# Interface mutations in a nanobody designed against KhpA

The starting design was a 122-residue nanobody modelled against the RNA-binding protein KhpA from Carnobacteriaceae. All structures and effects reported here came from prediction, not measurement, and may not reflect real binding.

Target sequence: MTDQEVNDLETNGQETSDQDRDEGTGQVLTDQEMRELIHTIVKPLVSHPEDIELNLQDTEDFHEYLLEVHPDDVGRVIGKRGRIAKAIRAIIYSIQYEGPKRVRLTIVD

Starting binder sequence: EVQLVESGGGVVQPGGSLRLSCAASGFRLRDSAAYWYRQAAGIERELIASIARSGGTAYVDSVKGRFTISRDNSENTMYLQMNSLRAEDTGLYYCAAYEYDYLDPSDEEEYWGQGTLVTVSS

Residues were numbered sequentially along each chain, not by an antibody scheme. The binder's CDR2 lay against target Ser94 to Pro100, where a helix ran into a loop. CDR3 covered target Arg89, Ala90 and Tyr93 on that helix and Arg102 and Arg104 on the following strand. Framework residues around binder Arg71 met a largely acidic target loop, Asp20 to Glu23. Each candidate carried one binder mutation and was compared with its parent, the best design up to that point.

## Ala58Asn

Ala58 in CDR2 rested against target Gln96, Gly99 and Pro100. Bearing Ala58Asn, the binder was predicted to bind much less strongly. The candidate could not be placed reliably on the target, possibly because a larger, polar side chain fitted poorly so close to the loop.

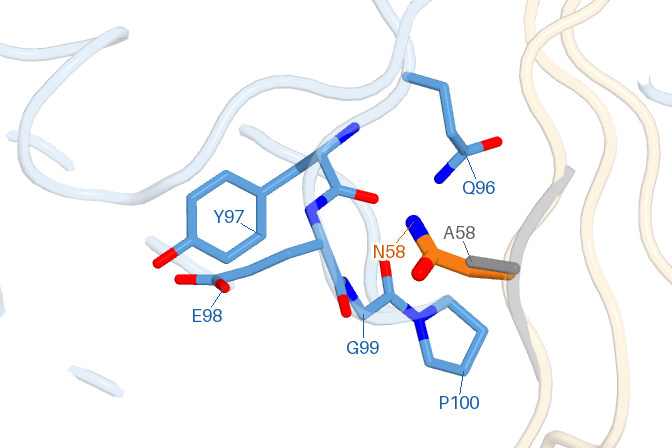
Ala58Asn is overlaid on the parent's pose, with the old side chain gray, the new one orange and target Gln96 to Pro100 blue. Throughout, dashed lines are the polar contacts of just the one model drawn; some don't hold up in repeat predictions, and the text doesn't count them.

## Ala52Tyr

Ala52 in CDR2 touched target Gln96 and formed a backbone hydrogen bond with it. Ala52Tyr pushed predicted binding sharply downward. No dependable complex emerged, suggesting that the site lacked room for an aromatic ring.

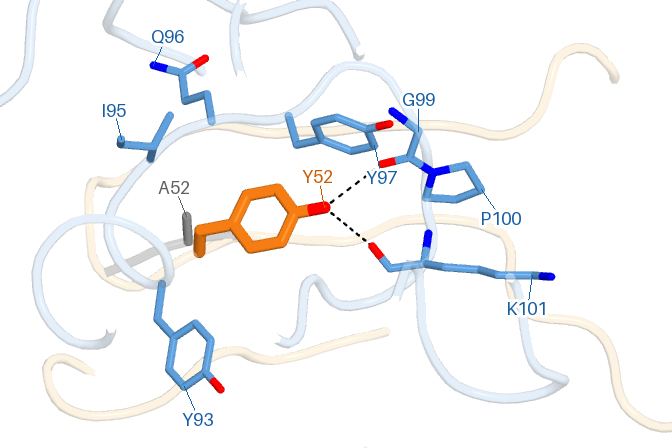
Ala52Tyr is shown with target Tyr93, Ile95, Gln96 and Pro100.

## Ala58Leu

Leucine replaced the alanine lying against target Gln96, Gly99 and Pro100. Compared with the parent, Ala58Leu produced looser predicted binding. Its placement was uncertain. Leucine cost less than asparagine, which suggested that added size was unwelcome here and that polarity compounded the problem.

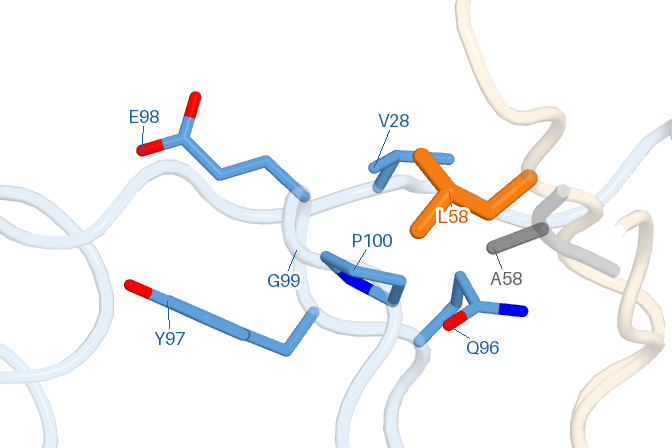
Ala58Leu appears beside target Val28 and Gln96 to Pro100.

## Ser50Leu

Ser50 in CDR2 hydrogen-bonded to target Gln96 and leaned against Pro100. Introducing Ser50Leu greatly lowered the predicted affinity. The binding orientation was left unresolved. Leucine removed the hydroxyl and added bulk, and either change could have been responsible.

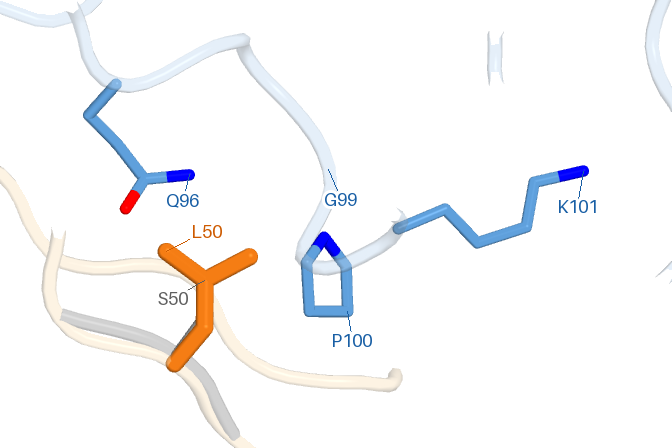
Ser50Leu is overlaid on the parent's pose near target Gln96, Gly99, Pro100 and Lys101.

## Leu103Asp

Leu103 in CDR3 contacted target Gly82 and made a backbone hydrogen bond to Arg89. With Leu103Asp, the binder was predicted to bind more strongly, and this candidate became the parent. Asp103 only grazed target Lys86, so direct contacts did not explain the gain. A negative charge may have suited the basic surroundings of target Lys86 and Arg89.

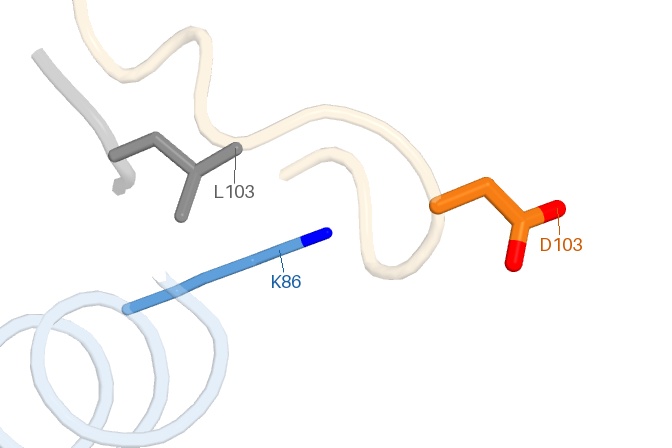
Leu103Asp is shown near target Lys86, with the earlier binder overlaid on the new pose.

## Gly56Ile

Gly56 in CDR2 made only glancing contact with target Gly26, Gln27 and Gln96. Gly56Ile drove computed binding steeply downward. No reliable arrangement was found. Isoleucine may have crowded the target loops, or CDR2 may have needed a backbone shape that glycine adopts more easily.

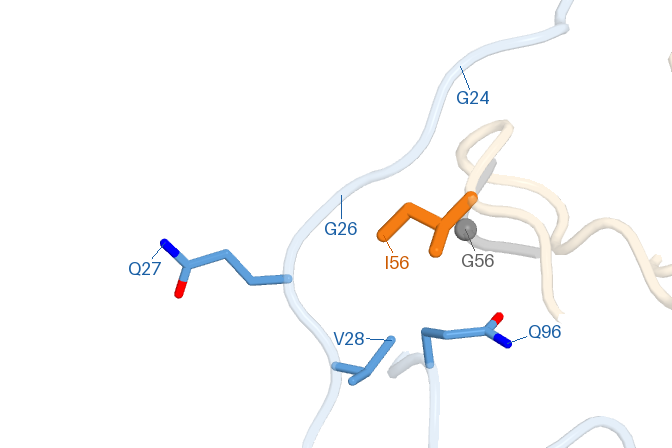
Gly56Ile is drawn with target Gly24, Gly26, Gln27, Val28 and Gln96.

## Ile51His

Ile51 in CDR2 lay against target Asp22. Relative to the parent, Ile51His gave far looser predicted binding. The complex was too uncertain for its contacts to be read. This position usually points partly into a nanobody's core, so a polar ring may have disturbed the support beneath CDR2.

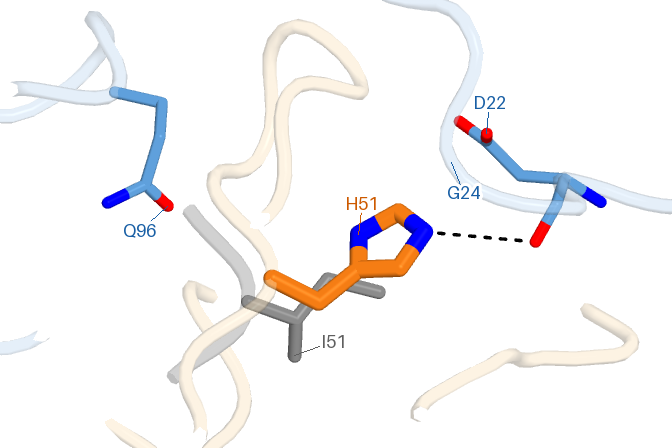
Ile51His appears with target Asp22, Gly24 and Gln96.

## Asp104Glu

Asp104 in CDR3 just reached target Lys86. Introducing Asp104Glu left the expected affinity about the same, and the parent was retained. Glu104 made no consistent target contact, in keeping with a peripheral position that accepted either acidic side chain.

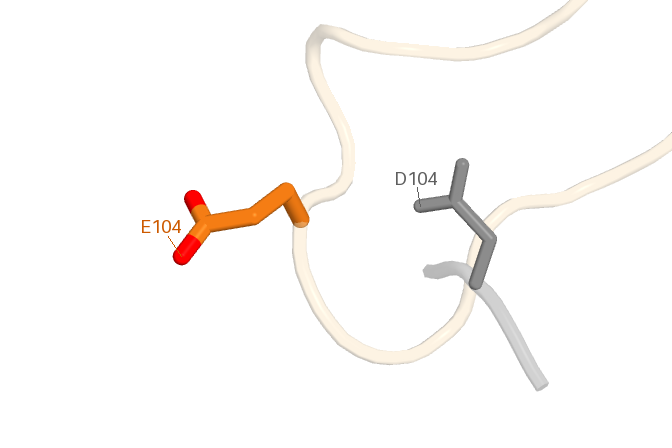
Asp104Glu is shown with the earlier binder overlaid on the new pose and no target residue near enough to draw.

## Ser54His

Ser54 in CDR2 hydrogen-bonded to the backbone of target Ser94 through both its own backbone and its hydroxyl. Carrying Ser54His, the binder was predicted to bind less strongly. His54 rested on Ser94 without either bond. That loss apparently outweighed new contacts with target Lys86, which packed against binder Tyr102 and formed a salt bridge with binder Asp103.

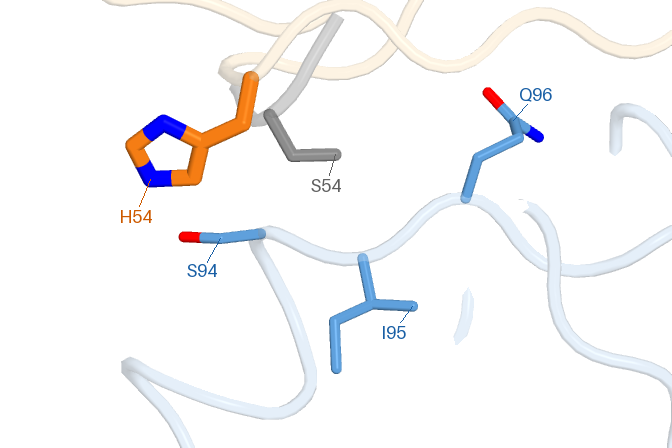
Ser54His is shown beside target Ser94, Ile95 and Gln96.

## Arg53Ala

Arg53 in CDR2 touched target Ser94 and hydrogen-bonded to it. Arg53Ala pushed predicted binding upward and was carried forward alongside Leu103Asp.

Ala53 still touched Ser94, although the hydrogen bond was gone. Binder Tyr102 gained packing against target Lys86 and Arg89 and a backbone hydrogen bond to Arg89, while binder Ile51 and Pro105 lost contact with target Asp22 and Lys86, respectively. Removing a long, positive side chain may have let the binder settle better against the basic helix.

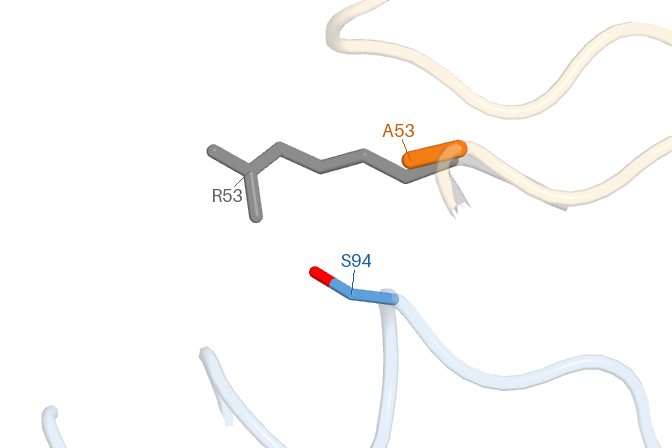
Arg53Ala is drawn next to target Ser94.

## Ser50Tyr

In the new parent, Ser50 hydrogen-bonded to target Gln96 and to the backbone of Pro100, against which it also packed. Compared with that parent, Ser50Tyr produced much looser modelled binding. No trustworthy placement was obtained. As with leucine, a large side chain probably could not occupy a space suited to serine.

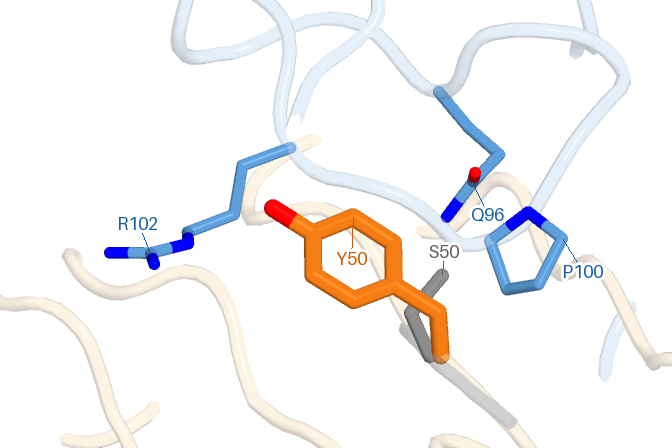
Ser50Tyr is overlaid on the parent's pose near target Gln96, Pro100 and Arg102.

## Tyr100Asp

Tyr100 in CDR3 lay against target Tyr93 and Arg102. Introducing Tyr100Asp severely lowered the computed affinity. The candidate had no well-defined position on the target. Although aspartate can pair with arginine, its charge apparently could not replace the broad packing surface of the ring.

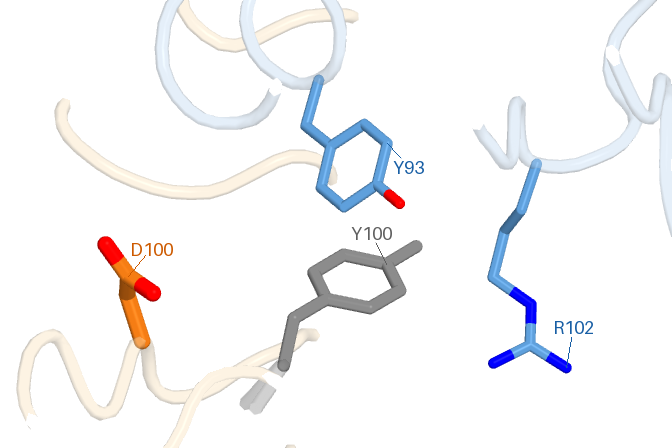
Tyr100Asp is overlaid on the parent's pose beside target Tyr93 and Arg102.

## Ser54Asn

Ser54 still held the backbone of target Ser94 at the end of the helix. Bearing Ser54Asn, the binder was predicted to bind more strongly, and the candidate became the parent.

Asn54 kept the backbone-to-backbone bond with target Ser94, packed against Ile95 and hydrogen-bonded to the backbones of Gln27 and Gln96. Binder Gly55 also gained a backbone bond with target Gly26. In the binder's framework, Asp72 lost its packing against target Arg21, Asn73 lost a hydrogen bond to target Asp22, and Arg19 no longer sat near the like charge of Arg21. The amide seemed to have the reach and geometry to bridge two target loops, which neither serine nor histidine had done.

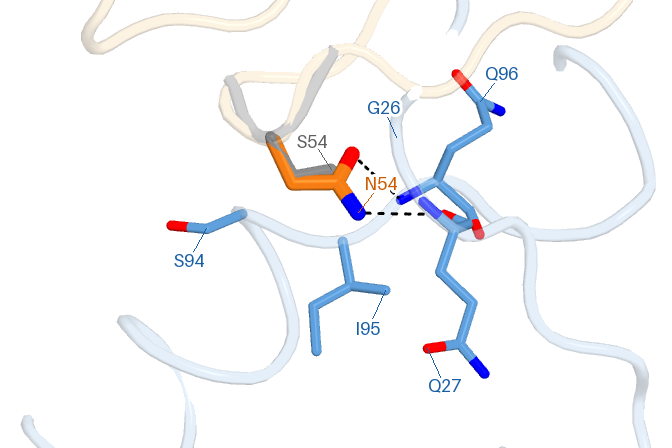
Ser54Asn appears with target Gly26, Gln27 and Ser94 to Gln96.

## Ala52Val

Ala52 now touched target Ile95 and Gln96 and retained its backbone hydrogen bond to Gln96. Ala52Val moved predicted binding downward. Val52 kept the packing but lost the bond, and the bonds from binder Asn54 to target Gln96 and binder Gly55 to target Gly26 also disappeared. New bonds from binder Gly56 and Asn73 to target Gln96 and Asp22, respectively, apparently did not compensate. Together with Ala52Tyr, this suggested a penalty that grew with side-chain size.

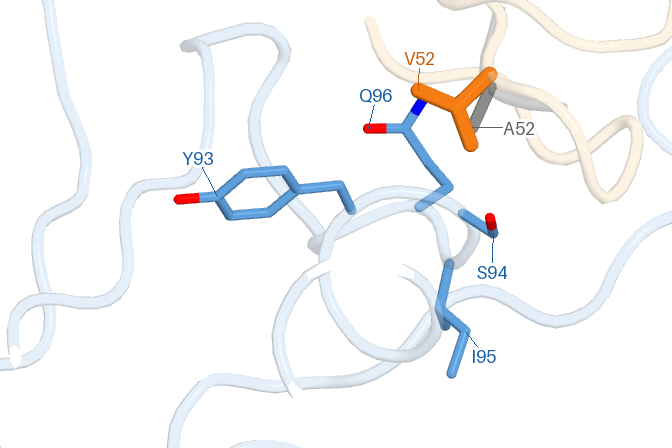
Ala52Val is shown against target Tyr93 to Gln96.

## Asn54His

Asn54 linked the backbones of target Gln27, Ser94 and Gln96 and touched Ile95. Against the parent, Asn54His produced far looser predicted binding. His54 merely brushed target Gly26 and Ser94, and binder Ala53 and Gly55 lost their contacts with Ser94 and Gly26, respectively. Binder Asn73 regained its bond to target Asp22, and binder Asp103 packed against target Lys86. Histidine probably cost more here than in place of serine because it dismantled a larger hydrogen-bond network.

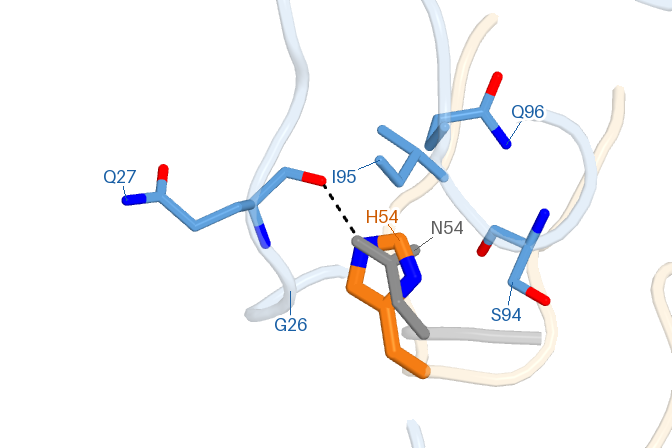
Asn54His is drawn with target Gly26, Gln27 and Ser94 to Gln96.

## Tyr59Leu

Tyr59 in CDR2 had only marginal contact with target Pro100. Introducing Tyr59Leu kept the predicted affinity roughly unchanged, and the mutation was not adopted. Leu59 likewise skimmed Pro100, while binder Val60 gained packing against it. The ring at position 59 therefore seemed to contribute little.

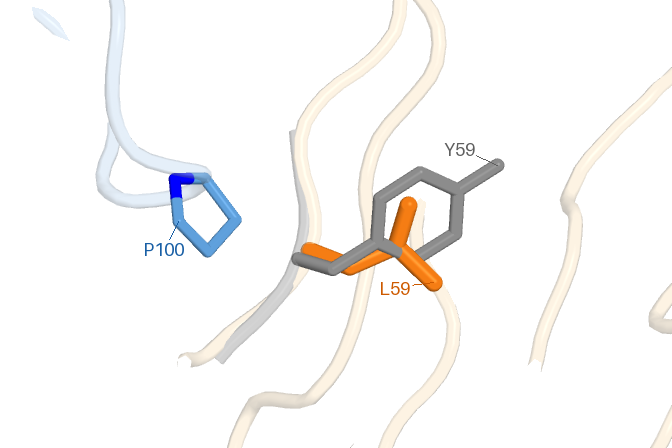
Tyr59Leu appears near target Pro100.

## The design with Arg53Ala, Ser54Asn and Leu103Asp

The best design combined these three mutations. It was predicted to bind far better than the starting design, although its interface was modelled with only moderate confidence.

Final binder sequence: EVQLVESGGGVVQPGGSLRLSCAASGFRLRDSAAYWYRQAAGIERELIASIAANGGTAYVDSVKGRFTISRDNSENTMYLQMNSLRAEDTGLYYCAAYEYDYDDPSDEEEYWGQGTLVTVSS

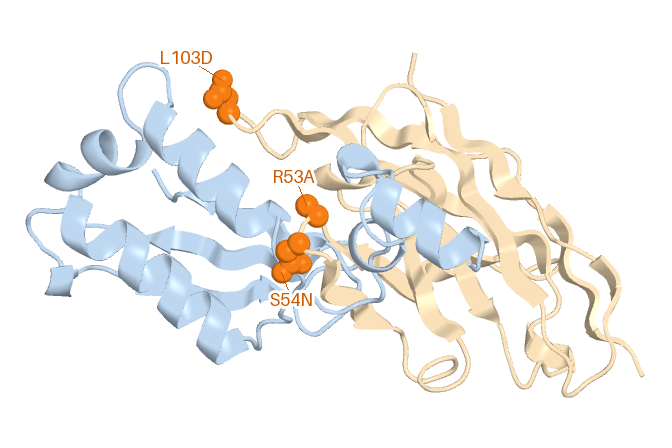
The whole complex is shown with the target pale blue, the binder pale orange and the side chains of binder Ala53, Asn54 and Asp103 as orange spheres.

## What the predictions favored

Against target Ser94 to Pro100, the predictions favored a compact CDR2, with serine at binder position 50, alanine at 52, 53 and 58, and glycine at 56. Position 54 did best with asparagine, whose amide reached the backbones of two target loops, and position 51 preferred isoleucine to histidine.

Against the target's basic helix and strand, the favored CDR3 combined aromatic packing with negative charge: tyrosine at 100 and aspartate at 103. Binder Tyr102 on the helix, Glu108 paired with target Arg102, and Arg71 paired with target Asp22 also carried the modelled interface, though none was varied. Positions 59 and 104 each tolerated the one replacement tried. The predictions argued against bulk at 50, 52, 56 or 58, histidine at 51 or 54, and trading the ring at 100 for an acid.